Editing a minibinder against a bacterial acylphosphatase

An arginine stands just past a glycine-rich loop in our target, the acylphosphatase of Serratia proteamaculans. In this enzyme family, that arginine and loop cradle the substrate's phosphate. What should a binder offer such a site?

Target sequence: MTQVCIAAYVYGVVQGVGFRYNTQHQATALGLSGYARNLDDGSVEVLACGEQPQVDKLVEWLKNGGPRSARVDRVLVEPRGAADFQGFSIRY

Starting minibinder, 92 residues: MSLEELERKLREQFETIQEIRRRHFREALKKVKSGEITPEEAREEVSRLAAFGVLSREATDALLAQADEELLENAFLEARHDFEHLLEKLRQ

Co-folded model of the target and the binder:
């Protein structure tokens, strides 16, 4: 019923280690839509939309280090307005 | 040469390079797992094989330090996804 969207900016060793691929898998399993995108500063932007509890689970997973191949140093979370995505993709 | 022929050649080169890199990373990973070399020493071995430059130094170190073939394979799968995106852009 209620859809929320957030953007999580993930800093650390998060590019080139399969982070976007694993985030896509995790978000899809949680029923979330949105995308993961590498940014020029070396961080990854994760935009996720869905049910609040499922969004919270994704954010907690990111804050707890995401996939073992990555080193997550910091996650900054910002609310976003509603958006309509089909599935969870890797964006460029 | 046609665009279709160029794309086919690029895919063949990508697959060949990925197989060579995958094999050398796995061999280096085995040495790290057994304690024969450090992750830093393994990165130096891999970098001398022109695998360096696709992954950052930090990302290579992180992948090798995990001593986990599944995590390494996920990084290669992500690279394939990125490569397919580049081919899609060439069609535009």
């Amino acid at each position: 019923m209620t859809q929320v969207c957030i953007a999580a900016y993930v800093y650390g060793v998060v590019q080139g280690v399969g982070f976007r691929y694993n985030t896509q898998h995790q978000a899809t399993a949680l029923g979330l839509s949105g995308y993961a995108r590498n940014l020029d500063d070396g961080s990854v932007e994760v935009l996720a939309c869905g049910e609040q509890p499922q969004v919270d689970k994704l954010v907690e997973w990111l804050k707890n280090g995401g996939p073992r191949s990555a080193r997550v140093d910091r996650v900054l979370v910002e609310p976003r307005g509603a958006a309509d995505f089909q599935g969870f993709s890797i964006r460029y | 040469m046609s665009l279709e022929e160029l794309e086919r050649k690029l895919r063949e080169q990508f697959e060949t390079i990925q197989e060579i890199r995958r094999r050398h990373f796995r061999e280096a990973l085995k040495k790290v797992k057994s304690g024969e070399i450090t992750p830093e020493e393994a990165r130096e071995e891999v970098s001398r094989l022109a695998a360096f430059g696709v992954l950052s130094r930090e990302a290579t170190d992180a992948l090798l330090a995990q001593a986990d073939e599944e995590l390494l394979e996920n990084a290669f799968l992500e690279a394939r996804h990125d490569f397919e995106h580049l081919l899609e852009k060439l069609r535009q």

Every structure and every effect on binding here comes from a computational model, and none is measured.

At the start, the binder's fourth helix lies against that arginine, Arg20, and the target's Tyr21 and Tyr92, while its third helix meets the target's Val13, Val17 and Arg68. Each variant edits the best binder so far, called the parent, and is compared with it.

Binder Leu71, in the fourth helix, rests against target Arg68 and Ser69. Could p.Leu71Tyr weaken the interaction?

Prediction: Yes, it likely does, and the parent stays. The variant cannot be placed reliably on the target, so its contacts are unknown. A rigid aromatic ring may be too bulky beside this loop.

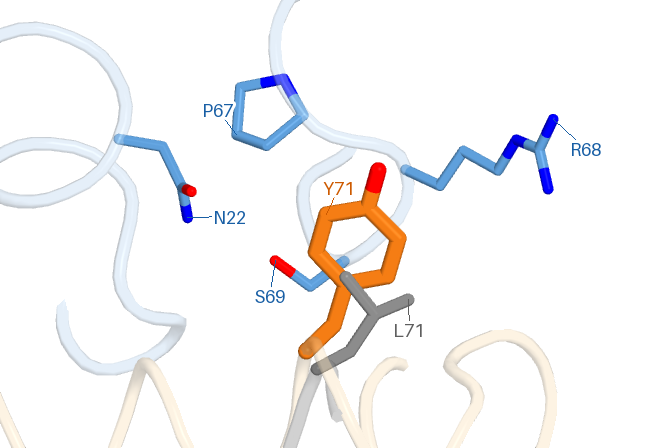
The p.Leu71Tyr edit beside target Asn22, Arg68 and Ser69, with the old side chain gray, the new one orange and target residues blue. These views use one predicted model apiece and draw its polar contacts as dashes; the discussion ignores those that don't recur across predictions.

Binder Ala62, in the third helix, only grazes target Val13 and Ser69. For binding, do we keep or toss p.Ala62Gln?

Prediction: Keep; modelled binding improves greatly, and this becomes the parent. Gln62 lies against target Val13, Val17, Ser69, Ala70 and Arg71, and hydrogen-bonds to the Ala70 backbone. It probably fills space that alanine leaves empty while offering an amide to exposed backbone.

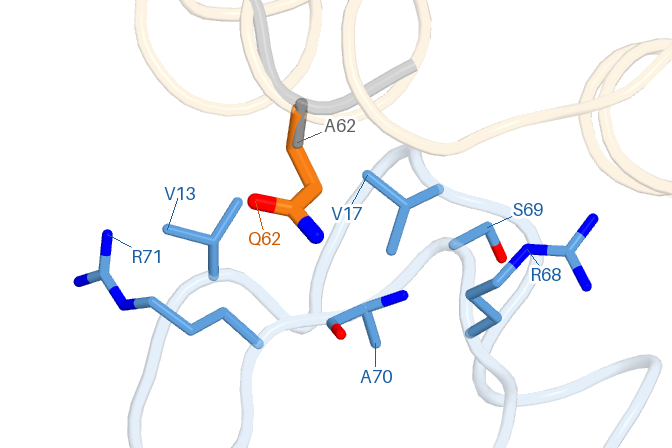
The p.Ala62Gln edit among target Val13, Val17, Ser69, Ala70 and Arg71.

Nearby, binder Ala59 brushes target Val13, Gln15, Gly16 and Val17, while Gln62 holds the contacts just described. Can you tell me whether p.Ala59Tyr with p.Gln62Ser damages the interface?

Prediction: Yes, binding likely suffers badly, and neither edit is kept. No dependable bound arrangement emerges. Tyrosine may crowd the target loop and serine may lack glutamine's reach, but we cannot separate their effects.

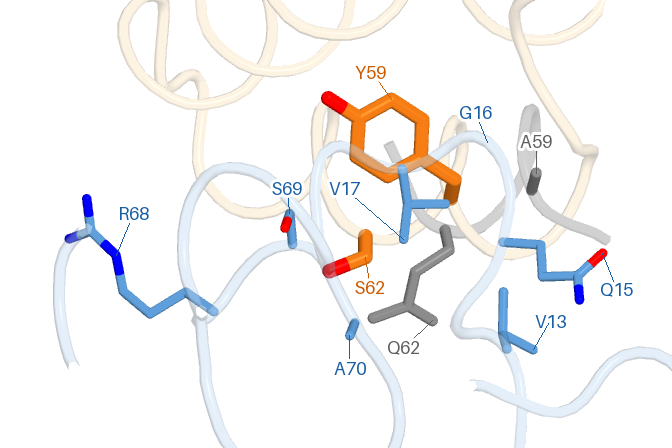
The p.Ala59Tyr and p.Gln62Ser edits near target Val13, Gly16, Val17 and Ala70.

Binder Val54 sits in a loop and has no lasting contact with the target. Would you rate p.Val54Gly positive, negative or null for affinity?

Prediction: Positive, most likely, so the edit joins the parent. Gly54 makes no lasting contact either, leaving the gain unexplained by contacts. Perhaps its flexible backbone helps the loop settle.

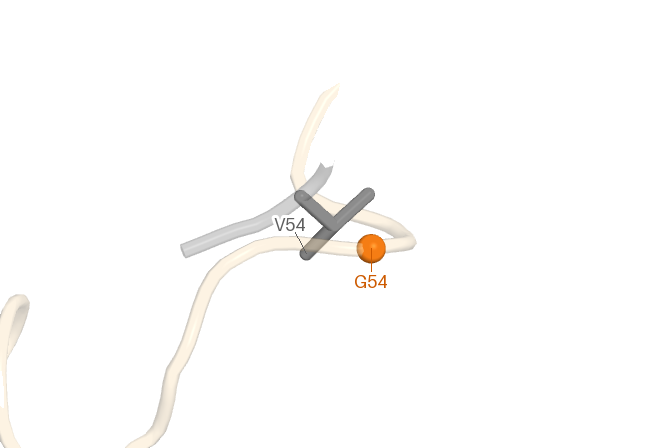
The p.Val54Gly edit, with no target residue near enough to draw.

In this parent, binder Ala59 sits against target Gly16, and binder Leu63 against target Val17. How is binding affected by p.Ala59Tyr plus p.Leu63Ile?

Prediction: Very negatively, and both edits are dropped. The model cannot settle on a complex. Both variants carrying Tyr59 fare badly, suggesting little room against the target's glycine, but neither isolates it. Isoleucine, which branches close to the backbone, could also fit poorly.

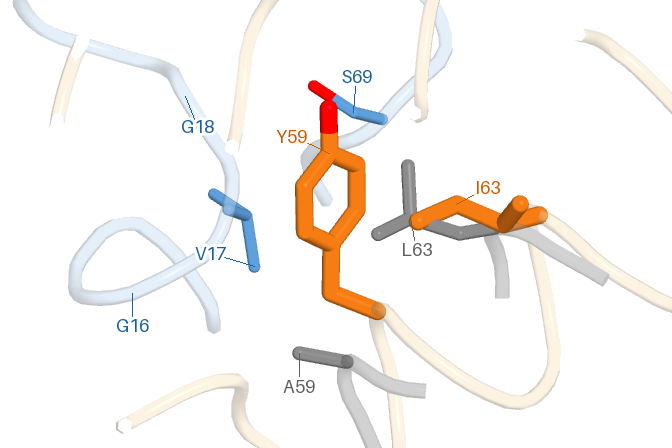
The p.Ala59Tyr and p.Leu63Ile edits near target Gly16, Val17, Gly18 and Ser69, with the old binder overlaid on the new pose.

Binder Gln66 leans on target Arg68 and hydrogen-bonds to it through its own backbone. Binder Asn74 touches target Tyr21 and hydrogen-bonds to target Asn22. True or false: relative to the parent, p.Gln66Asn with p.Asn74Gly would favor binding?

Prediction: True, and both edits carry forward. Asn66 now only skims target Arg68, and Gly74 lightly meets target Gly18 and Tyr21. Thinner contacts do not explain a gain. Smaller side chains might let the helices seat better, though neither edit can be credited alone.

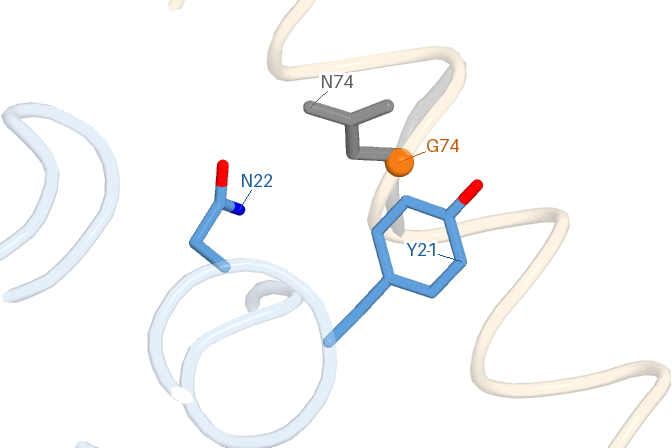
The p.Asn74Gly edit beside target Tyr21 and Asn22.

Binder Ile17, in the first helix, has no regular partner on the target. Could p.Ile17Leu weaken the interaction?

Prediction: Unlikely; it should stay similar, and the parent is retained. Leu17 also stays off the target. Binder Gln62 gains a hydrogen bond to the target's Arg68 backbone without evident benefit. A conservative swap away from the interface presumably disturbs little.

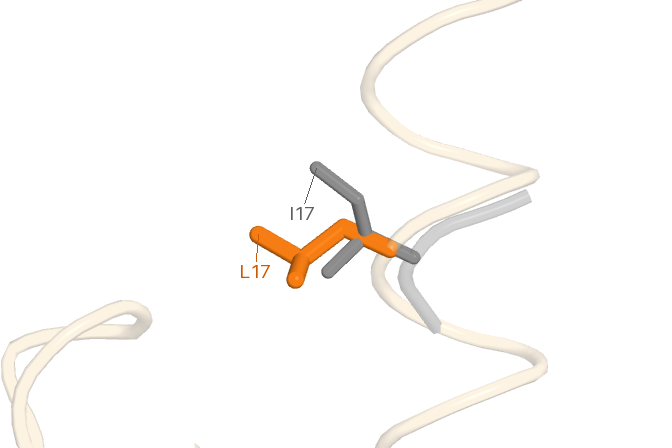
The p.Ile17Leu edit, with no target residue within drawing range.

Binder Asp82 forms a salt bridge with target Arg20 and hydrogen-bonds to target Tyr92, which binder His85 also touches. Do we keep or toss p.Asp82Trp with p.His85Phe?

Prediction: Toss; computed binding worsens sharply, with no trustworthy placement of the binder. Tryptophan cannot replace the salt bridge, and large, greasy rings probably suit this polar patch poorly. Either edit, or both, could be responsible.

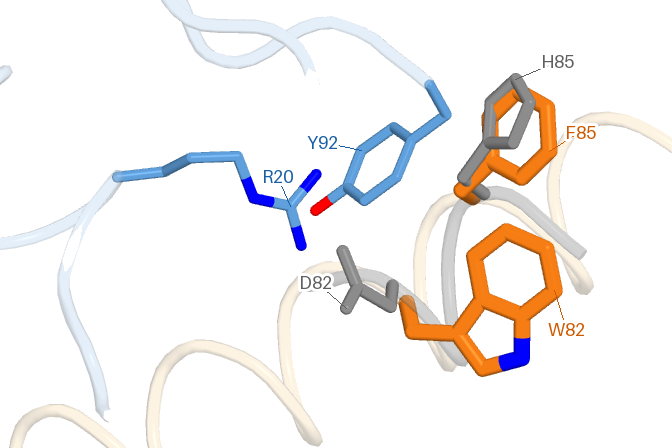
The p.Asp82Trp and p.His85Phe edits beside target Arg20 and Tyr92.

Binder Glu78, in the fourth helix, pairs with the charge of target Arg20 and hydrogen-bonds to the target backbone from Gly18 through Tyr21. Can you say whether p.Glu78His damages the interface?

Prediction: Yes, binding likely suffers severely, so Glu78 stays. The modelled complex is too uncertain to read. Glutamate's carboxylate seems to stand in for phosphate, accepting hydrogen bonds from backbone amides beside a positive charge. Histidine has neither that charge nor that shape.

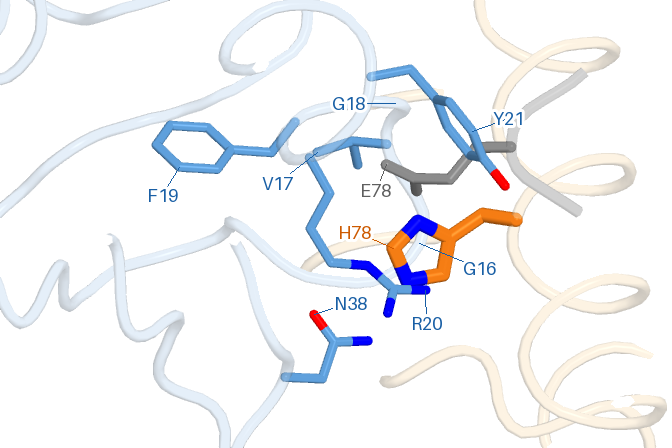
The p.Glu78His edit beside target Gly18, Phe19, Arg20 and Tyr21.

Binder Asn66, in the third helix, makes only glancing contact with target Arg68. Is p.Asn66Glu positive, negative or null for affinity?

Prediction: Strongly negative, most likely, and the parent stands. Glu66 lies against Arg68 without forming a salt bridge. Elsewhere, binder Glu78 loses its packing against target Tyr21, and binder His81 loses packing and a hydrogen bond with target Tyr92. The edit may shift the fourth helix out of position.

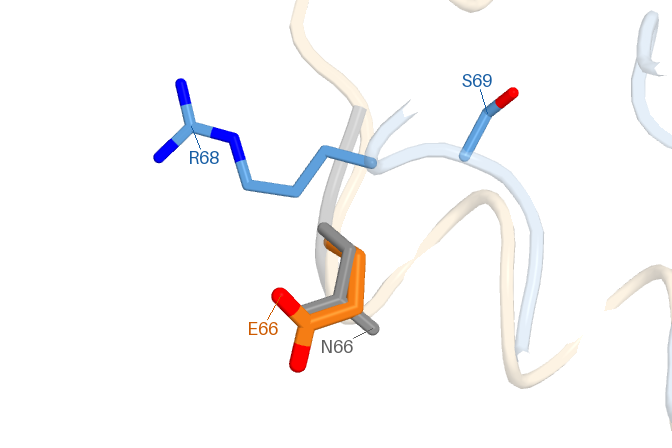
The p.Asn66Glu edit beside target Arg68 and Ser69.

Return to binder Leu71, still resting on target Arg68 and Ser69. How is binding affected by p.Leu71Glu?

Prediction: It isn't, really, and the parent keeps leucine. Glu71 makes a salt bridge with Arg68 and hydrogen-bonds to its backbone, as binder Gln62 now also does to that backbone. Binder Ala67 meets target Ser69, but binder His81 loses its backbone hydrogen bond to target Tyr92. Gains and losses may cancel. This position seems to accept a flexible side chain more readily than a tyrosine ring.

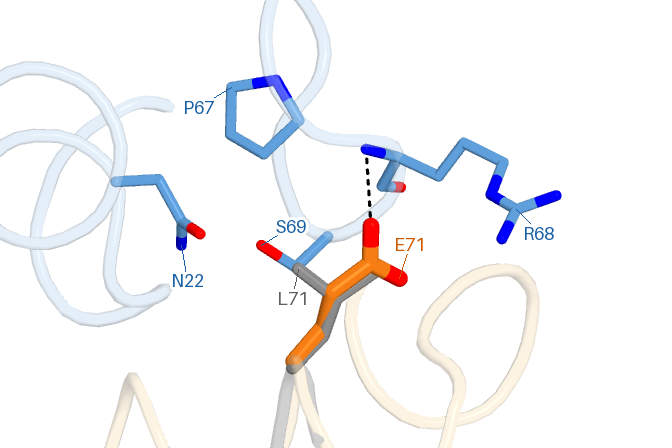
The p.Leu71Glu edit near target Asn22, Pro67, Arg68 and Ser69.

Binder Leu63 nestles against target Val17. True or false: p.Leu63His would favor binding relative to the parent?

Prediction: False; it should strongly disfavor binding, so leucine remains. No convincing complex forms in the model. Valine's side chain offers histidine no hydrogen-bond partner, so a polar ring probably makes a poor substitute at this hydrophobic contact.

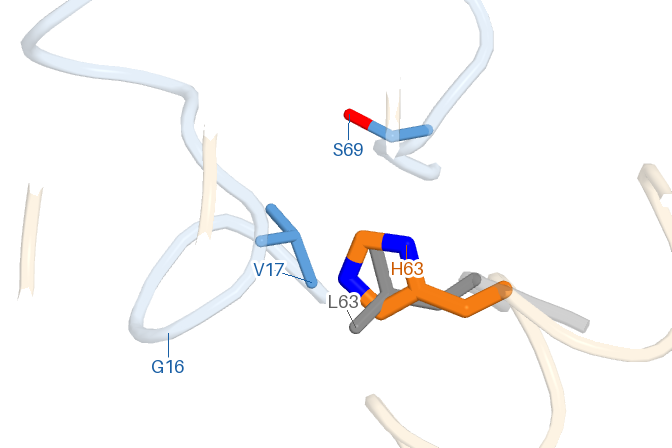
The p.Leu63His edit beside target Gly16, Val17 and Ser69.

In the current parent, binder Gln62 touches target Val13 and Arg71, while binder Glu78 grips target Arg20 and the surrounding backbone. Could p.Gln62Ile with p.Glu78Gln weaken the interaction?

Prediction: Yes, it likely does, and we keep neither. Ile62 contacts target Val13, Ala70 and Arg71. Gln78 lacks the salt bridge, and its hydrogen bonding shrinks to the backbone of target Tyr21. Binder Glu58 gains a salt bridge with target Arg71, but binder Leu63 leaves target Val17. The lost charge plausibly matters, though this pair does not isolate it.

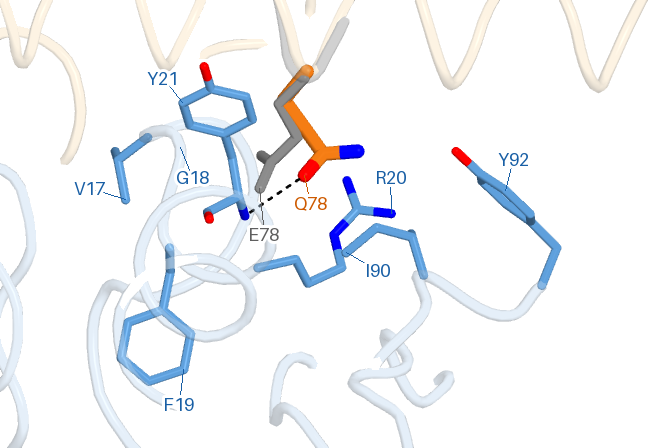
The p.Glu78Gln edit near target Gly18, Phe19, Arg20 and Tyr21.

Binder Gly74 just reaches target Gly18 and Tyr21, and Gln62 again starts against target Val13 and Arg71. Keep or toss p.Gln62Ile with p.Gly74Asp?

Prediction: Toss; modelled binding worsens. Ile62 retains those partners, while Asp74 touches target Tyr21 and hydrogen-bonds to target Asn22. Despite some new polar contacts elsewhere, binder Leu63 again leaves target Val17, and binder Lys33 approaches the like charge of target Arg68. Those costs may outweigh the gains, but we cannot assign them to one edit.

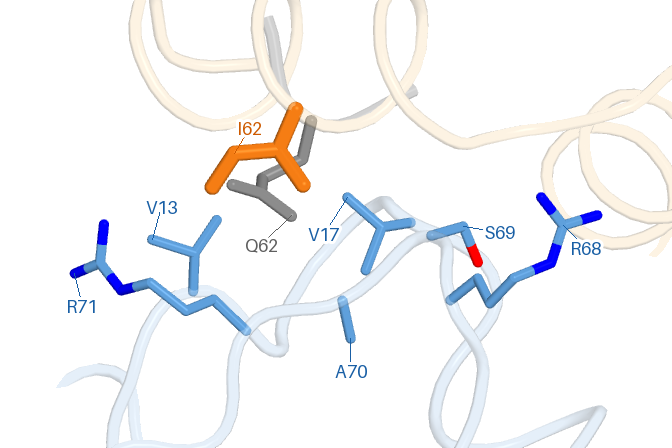
The p.Gln62Ile edit among target Val13, Val17, Arg68 and Arg71.

Binder His85, in the fourth helix, lies against target Tyr92. Can you tell whether p.His85Asp damages the interface?

Prediction: Yes, binding likely suffers greatly, and histidine stays. Asp85 still touches Tyr92, but binder Gln62, Leu71 and His81 lose their packing against target Arg71, Arg68 and Ile90, respectively. Tyr92 ends the target chain, so another acid near its terminal carboxylate and binder Asp82 may be repelled.

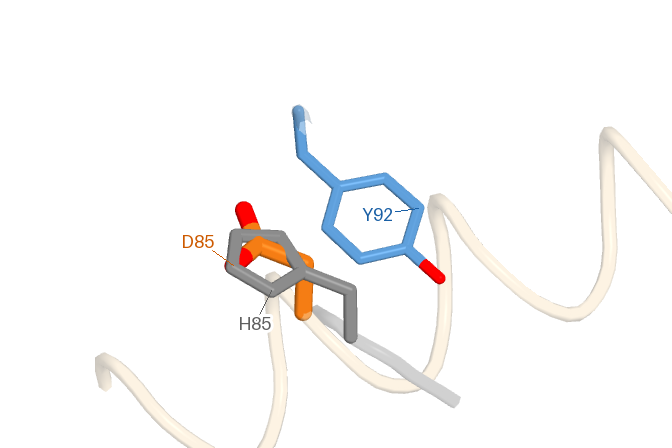
The p.His85Asp edit beside target Tyr92.

Consider binder Gln62 by itself, against target Val13 and Arg71. Would you rate p.Gln62Ile alone positive, negative or null for affinity?

Prediction: Strongly negative, most likely, so glutamine remains. Ile62 touches target Val13, Ser69 and Ala70 but lets go of Arg71. Binder Glu58 slips off target Val13, binder Leu71 leaves target Ser69, and binder Glu78 loses its hydrogen bond to the target's Phe19 backbone. A branched, nonpolar side chain may seat the helix differently. The contacts do not explain why this edit fares worse alone than in either pair.

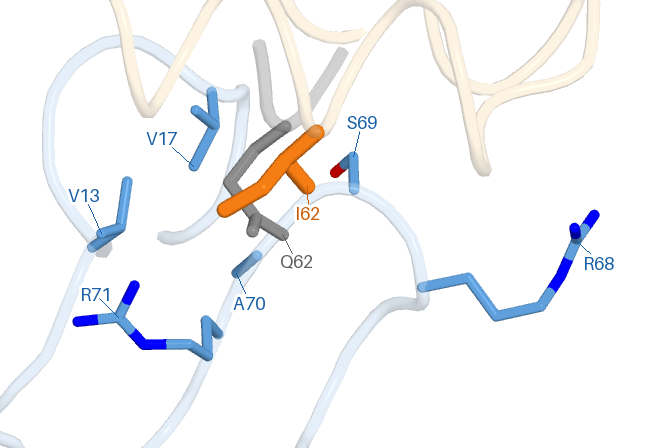
The p.Gln62Ile edit among target Val13, Ser69, Ala70 and Arg71.

The best design overall carries p.Val54Gly, p.Ala62Gln, p.Gln66Asn and p.Asn74Gly. It is predicted to bind far better than the start, with a confidently modelled interface.

Final sequence: MSLEELERKLREQFETIQEIRRRHFREALKKVKSGEITPEEAREEVSRLAAFGGLSREATDQLLANADEELLEGAFLEARHDFEHLLEKLRQ

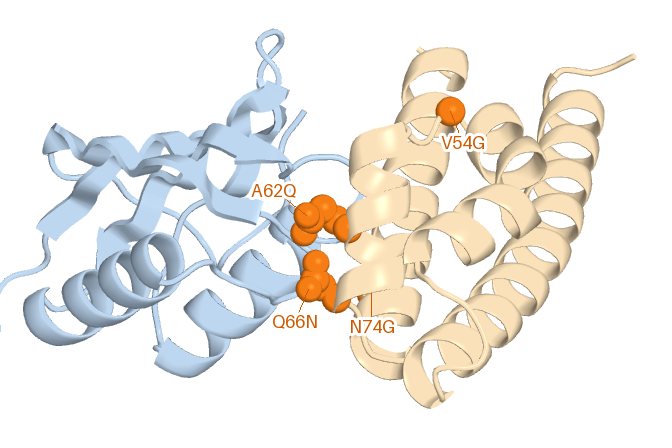
The whole final complex, with the target pale blue, the binder pale orange and side chains that differ from the start as orange spheres.

So what does this target want? The predictions favor a glutamate at binder position 78, facing target Arg20 and its neighboring backbone amides. They favor binder Asp82 beside the same arginine, joining binder His81 and His85 around target Tyr92. On the third helix, they favor a long, polar glutamine at 62 against target Val13 and Arg71, and a hydrophobic leucine at 63 against target Val17. Glycine is favored at binder position 54, as are the smaller Asn66 and Gly74, taken together.

In the binder, the predictions argue against histidine at 63 or 78, isoleucine at 62, tyrosine at 71, glutamate at 66 and aspartate at 85. Large aromatics at 59, 82 and 85 also look unfavorable, though that evidence comes only from paired edits. An acid facing target Arg68 brings no predicted gain: negative charge seems most useful at target Arg20, where an arginine and backbone amides receive it together.